The starting design was a 92-residue minibinder set against a bacterial translation initiation factor, possibly a single domain of it.

Target: MSLKRLGGGKAVSIVTGLALETDDLKELCRLLKQKCGVGGTVKDFTIEIQGDKRTIIQTELEKKGFRVKLAGG

Starting design: PRRDVEELIRVVREFISVLENSDDERLAQRYRRILERKIREVEPRILREFPEYRSHFRQMDTVLGEFKNGEILKENVVGVAKAFERHLRKLL

Backbone model:
């Protein structure tokens, strides 16, 4: 999957490439928000987490068996 | 749009097969373009009848763009494409 950051001064961590059904995706989003201590949402099978939380997100996704590619900067 | 759905599934499966059975990046990008073209052709007709499929098409579009730009692992593109196929088959 792809993990990247949007925006210059306003950071959002974006998780794409998840072949999960909607309920599983929502539950993953809940876990990531909890672990990162920030807000987030699911849109079109994409998880958006406030801030640059890519390290925490990568760690949690790898714990669940996903392989993660960091993209963008 | 049963014929459109069947044609799209065929192109999706061809794309999956290339990614799973070949290390040829140029061939993979060629089949990415073929799949994108087929999606553009049939998406309006499929979404006119099944608007609830919009998110599936958006996800596929996103991962194909990332594959074009080298931003996503091949195995994840395949996973999303297989999920896309499964959802499309529900329309048959």

The binder's helix 3 lay along the target's D44, F45, L18, T16 and K4. The following loop and the start of helix 4 met the target's N-terminus and its strand around R67 and K69, and helix 4 continued past the target's G17 to E21. Nothing here was made or tested; all structures and binding outcomes are computed.

## Candidate 1: N76V

The binder's N76, in helix 4, hydrogen-bonded to the backbone of the target's M1 and R67 and rested against M1. N76V was predicted to reduce binding sharply relative to the starting design. No reliable pose emerged, probably because valine cannot replace the amide's hydrogen bonds.

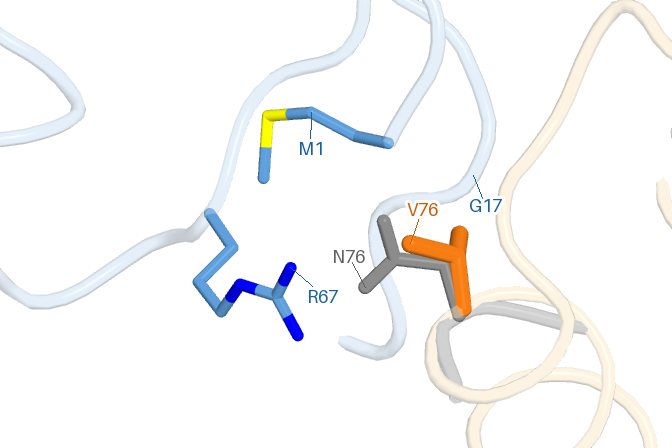
N76V overlaid on the earlier pose near target M1, G17 and R67, with the old side chain gray, the new one orange and target residues blue. These views use one predicted model apiece and draw its polar contacts as dashes; the discussion ignores those that don't recur across predictions.

## Candidate 2: G70Q+N76W

This paired another change at N76 with one at the binder's loop residue G70, whose backbone hydrogen-bonded to the target's K69. The predicted result was a large loss in binding. The binder could not be placed with confidence, and either change might have been responsible.

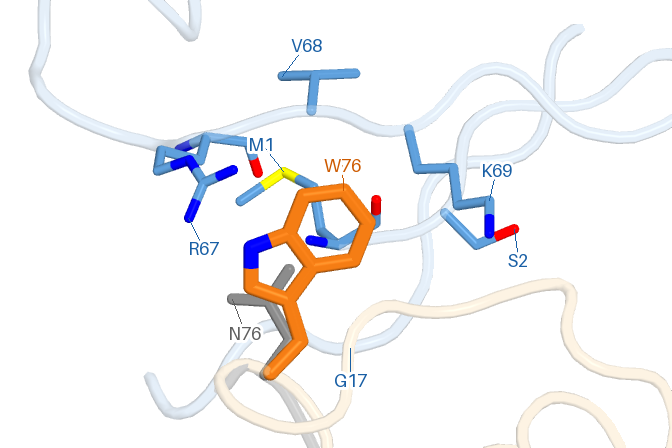
N76W overlaid on the earlier pose near target M1, R67 and K69.

## Candidate 3: N76W

Here the asparagine bridging the target's M1 and R67 was replaced alone. With N76W in place, the binder was predicted to fall far short of the starting design. Its pose was again uncertain, so tryptophan sufficed without G70Q. An indole presumably cannot reproduce the small amide's bonding geometry.

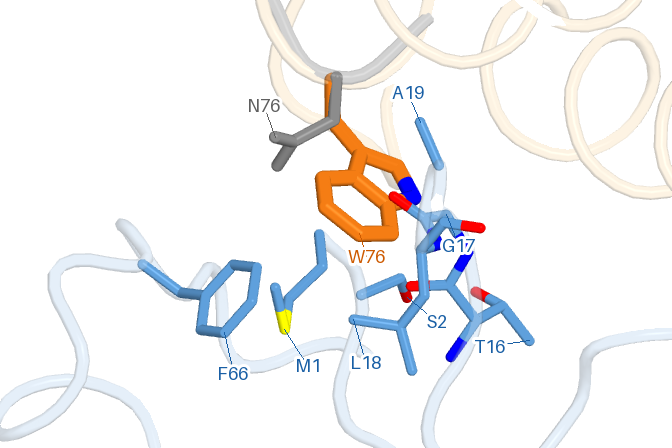
N76W overlaid on the earlier pose near target M1, S2 and G17.

## Candidate 4: R54D

The binder's R54, in helix 3, only grazed the target's D44. R54D was flagged for a large predicted loss of affinity, with no dependable pose. So slight a contact hardly explains that, though a new carboxylate beside D44 could be repulsive.

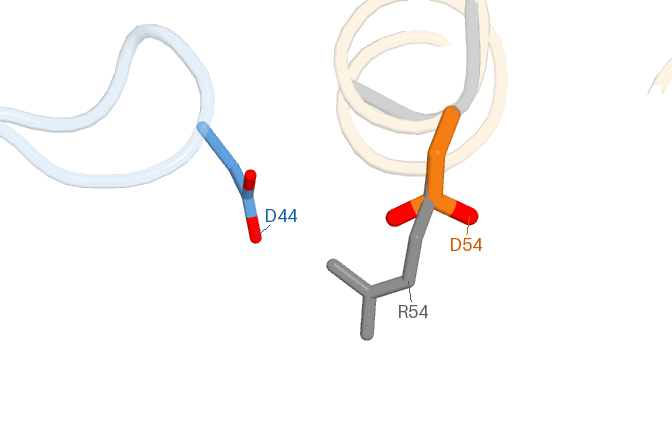
R54D overlaid on the earlier pose beside target D44.

## Candidate 5: E66K

The binder's E66, in helix 3, formed a salt bridge with the target's K4 and both touched and hydrogen-bonded to T16. Of the starting design and E66K, the former was by far the better predicted binder. The variant had no convincing placement, plausibly because an attraction to K4 had become a repulsion.

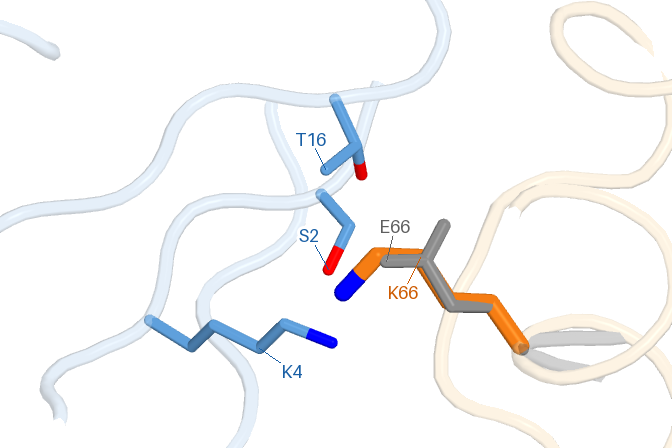
E66K overlaid on the earlier pose near target S2, K4 and T16.

## Candidate 6: S55D+Q59Y

The binder's S55 and Q59, both in helix 3, leaned on the target's F45. S55 also touched and hydrogen-bonded to D44, while Q59 bonded to the backbone of L18. Carrying S55D+Q59Y, the modelled complex appeared much less stable, and its pose was unresolved. An acid facing D44 or the bulk of tyrosine could each be the cause.

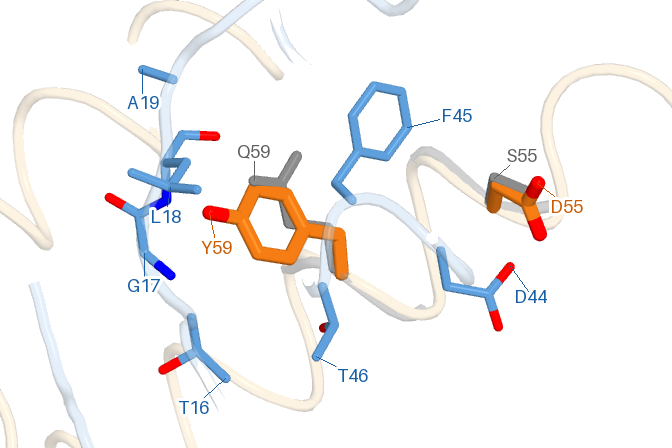
S55D+Q59Y overlaid on the earlier pose near target L18, D44 and F45.

## Candidate 7: G79N

The binder's G79, in helix 4, just brushed the target's A19. G79N improved predicted binding and became the best design so far. The asparagine scarcely reached A19 either, although the binder's I72 gained contact with the target's S2. The local contacts do not explain the gain; replacing a flexible glycine may have steadied the helix.

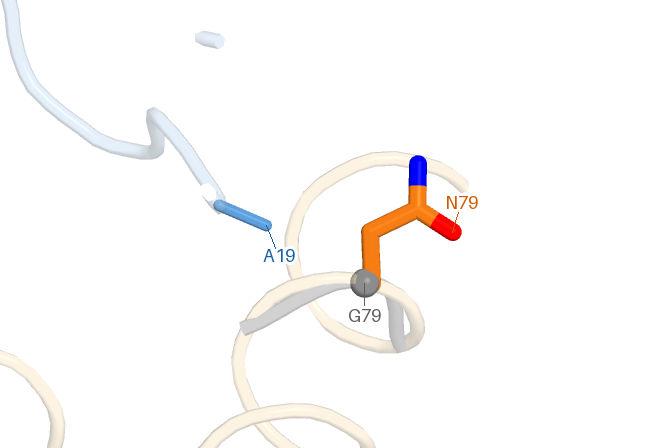
G79N beside target A19.

## Candidate 8: E66N+N76S

These changes replaced the binder's acid facing target K4 and T16 and its amide bridging target M1 and R67. Predicted binding showed a large loss against the best design so far, with no trustworthy pose. Asparagine lacks the charge and serine may lack the reach, but their effects could not be separated.

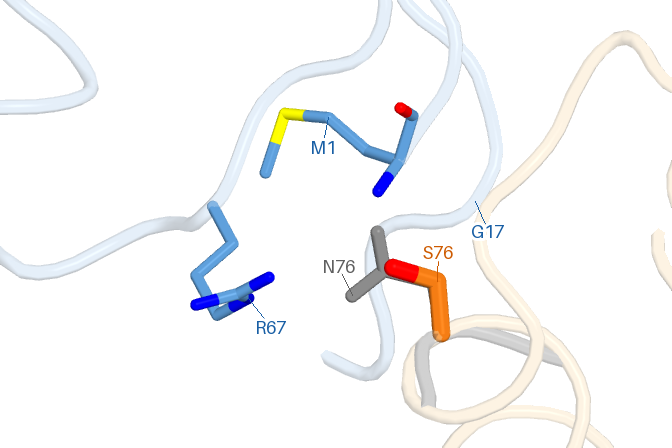
N76S overlaid on the earlier pose near target M1, G17 and R67.

## Candidate 9: A83H

The binder's A83, in helix 4, made only glancing contact with the target's A19. With A83H in place, the binder was predicted to outbind the best design so far, and the change was kept. Histidine lay against the target's A19, L20 and F45 and hydrogen-bonded to E21 and the L20 backbone. The ring seemed to fill space that alanine had left empty.

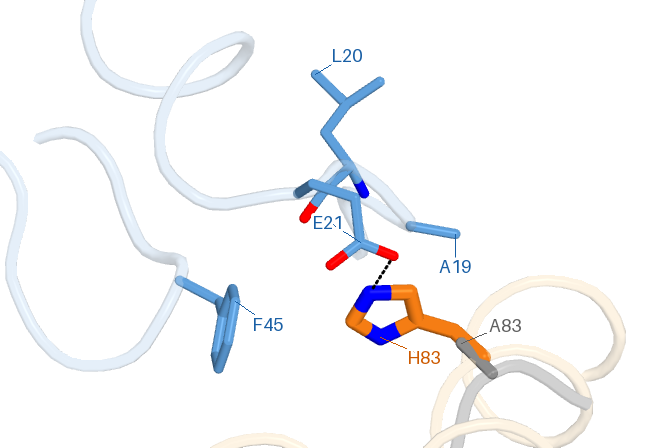
A83H among target A19, L20, E21 and F45.

## Candidate 10: R58Q+H83F

The binder's R58, in helix 3, by now both touched and formed a salt bridge with the target's D44, while H83 held the contacts just described. R58Q+H83F was flagged for a predicted affinity gain, and both changes were carried forward.

Q58 still touched D44 without the salt bridge. F83 gave up the hydrogen bonds but nestled against the target's A19, L20, E21 and F45. That suggests ring packing mattered more here than polar bonds, although neither change can be credited alone.

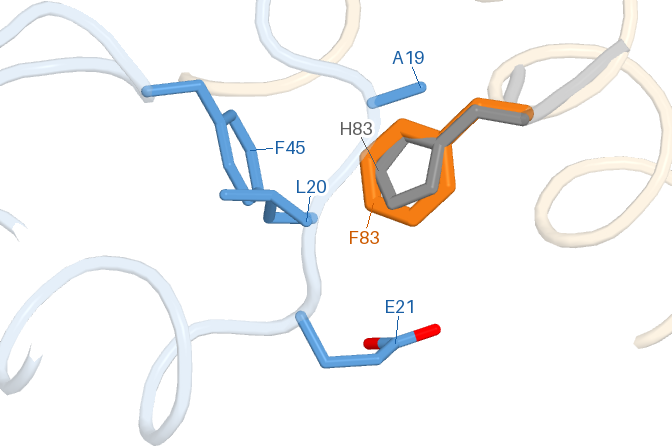
H83F among target A19, L20, E21 and F45.

## Candidate 11: E71T+I72L

In the binder's loop, E71 touched the target's A71 and made a backbone hydrogen bond to S2, while I72 sat against M1 and S2. Between E71T+I72L and the best design so far, the prediction plainly favored the latter.

T71 kept only the contact with the target's A71, and L72 met G17 instead. The binder also lost E66's salt bridge to K4 and N76's bond to M1, so the pair apparently loosened its hold on the target's N-terminal strand.

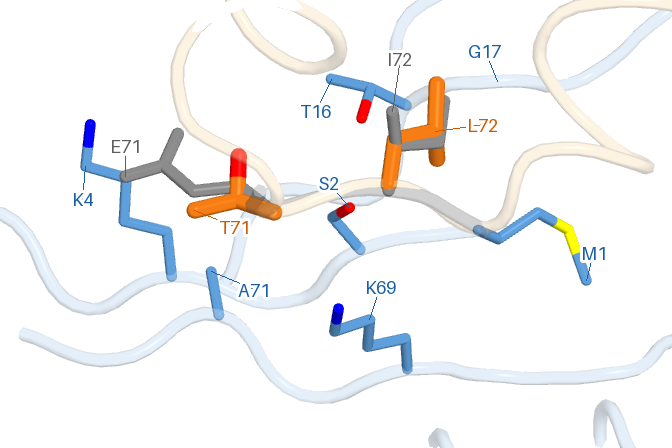
E71T+I72L near target M1, S2, G17 and A71.

## Candidate 12: L73Y

The binder's loop residue L73 lay across the target's R67 and K69. Carrying L73Y, the modelled complex appeared about as stable as the best design so far, and leucine stayed. Tyrosine kept those contacts and added the target's V68, suggesting room for a ring but little reward.

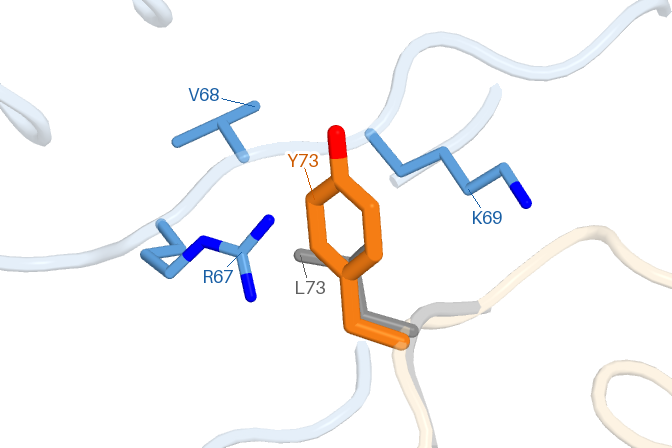
L73Y against target R67, V68 and K69.

## Candidate 13: S55F

The binder's S55 touched the target's D44 and F45 and hydrogen-bonded to D44. S55F cut predicted binding heavily. Phenylalanine touched both residues but could not make that bond. Also gone were the binder's R54 salt bridge to D44, present in the best design so far, its E66 bridge to K4 and its E71 bond to S2. The ring may have shifted the whole binder.

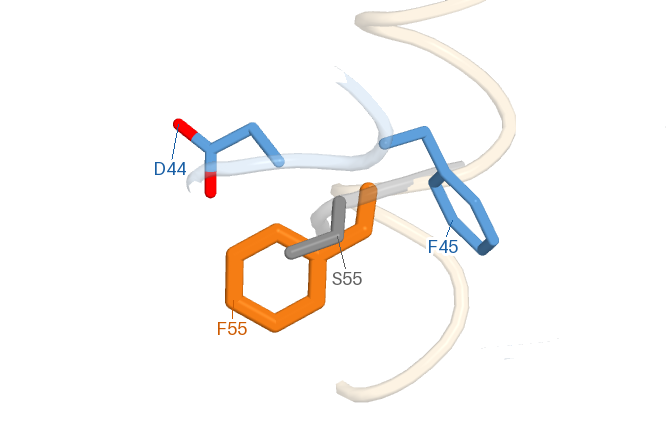
S55F against target D44 and F45.

## Candidate 14: Q59N

The binder's Q59 touched the target's F45 and hydrogen-bonded to the L18 backbone. For Q59N, predicted binding was roughly level with the best design so far, which kept its place. The shorter amide retained F45 but lost the bond, and the binder's I72 left the target's M1 and S2. Those contacts therefore seemed dispensable here.

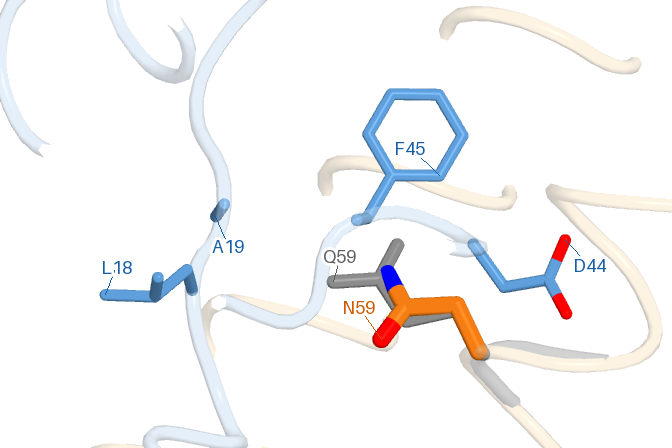
Q59N near target L18, A19, D44 and F45.

## Candidate 15: E66Y+H87R

The binder's E66 engaged the target's K4 and T16, and H87, in helix 4, hydrogen-bonded to the target's E21. With E66Y+H87R, the binder was predicted to trail the best design so far badly, and no clear pose was found. Losing the acid fits the earlier results at position 66, but arginine's share is unknown.

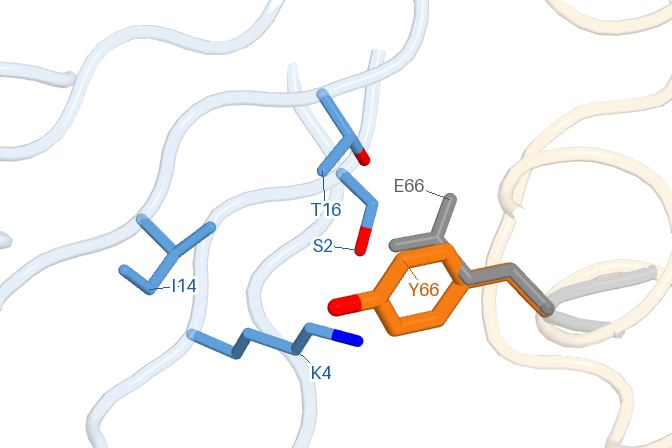
E66Y overlaid on the earlier pose near target K4, I14 and T16.

## Candidate 16: H56D+I72L

The binder's H56, in helix 3, rested on the target's F45, and I72 on M1 and S2. H56D+I72L was flagged for a large predicted affinity loss, without a credible pose. Aspartate would be a poor partner for an aromatic ring, but I72L had also featured in an earlier loss, so the cause remained open.

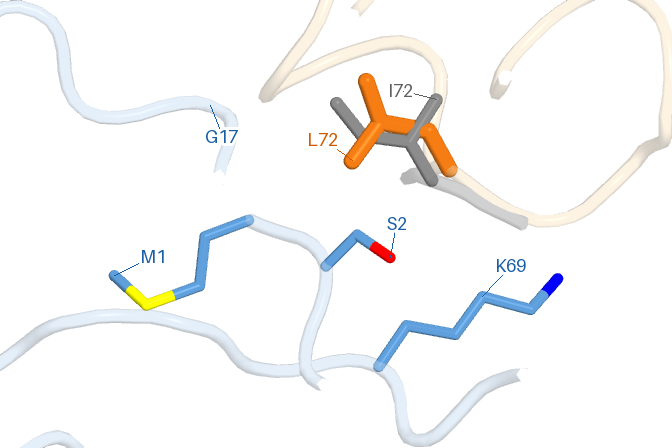
I72L overlaid on the earlier pose near target M1, S2 and G17.

## Candidate 17: S55A+Q59L

This pair replaced the binder side chains that flanked the target's F45 and hydrogen-bonded to D44 and L18. Of the two designs, the best so far was much the stronger predicted binder.

A55 still touched D44 and F45, and L59 met G17 and F45, but both bonds vanished. The binder's Q58 left D44, and its T62 and E66 no longer pressed against T16. Since Q59N had tolerated losing the L18 bond, the missing serine hydroxyl is a suspect, though leucine could also have displaced the helix.

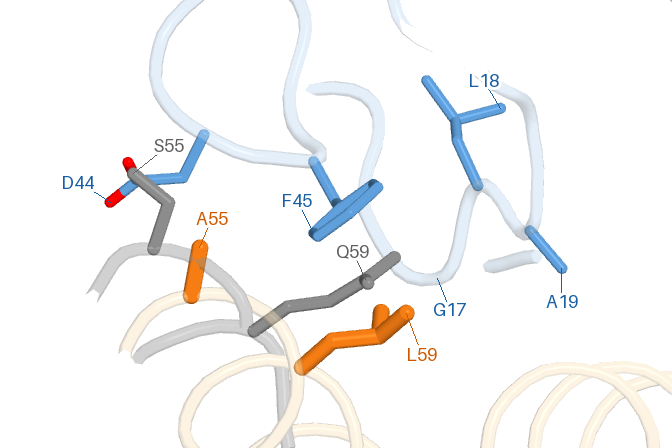
S55A+Q59L near target G17, L18, D44 and F45.

## Candidate 18: N76L

The binder's N76 still bridged the backbone of the target's M1 and R67. Carrying N76L, the modelled complex appeared far less stable than the best design so far, and its pose was uncertain. Leucine is close to asparagine in size, which points to the lost hydrogen bonds as the likely cause.

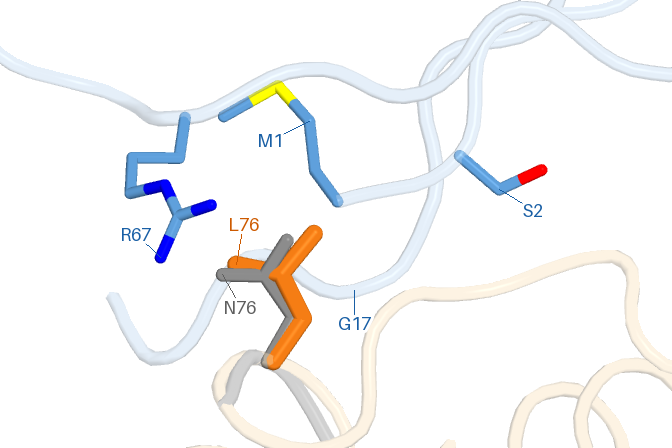
N76L overlaid on the earlier pose near target M1, G17 and R67.

## The final design and what the target favors

The best overall was candidate 10, carrying R58Q+G79N+A83F relative to the start. It was predicted to bind far better than the starting design, with a confidently modelled interface.

Final design: PRRDVEELIRVVREFISVLENSDDERLAQRYRRILERKIREVEPRILREFPEYRSHFQQMDTVLGEFKNGEILKENVVNVAKFFERHLRKLL

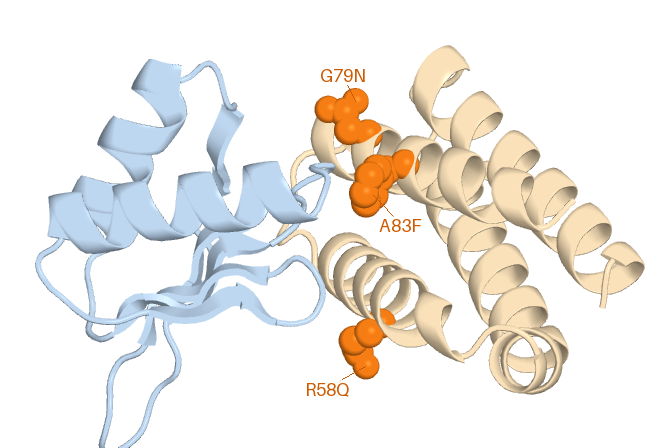
The final complex, with the target pale blue, the binder pale orange and side chains that differ from the start as orange spheres.

The predictions favor a binder with well-placed polar anchors: asparagine at 76 for the backbone of the target's M1 and R67, glutamate at 66 for K4 and T16, and a small hydrogen-bonding serine at 55 for D44, with arginine nearby at 54. They also favor a ring at binder position 83, filling the target's A19, L20 and F45 patch, and asparagine over glycine at 79. Leucine or tyrosine served at 73 and either amide at 59, while support for Q58, H56, H87 and the native loop at 70 to 72 came only from paired changes.

The predictions argue against hydrophobic replacements at 76, a positive charge facing the target's K4, acids near its D44, and bulk at binder position 55.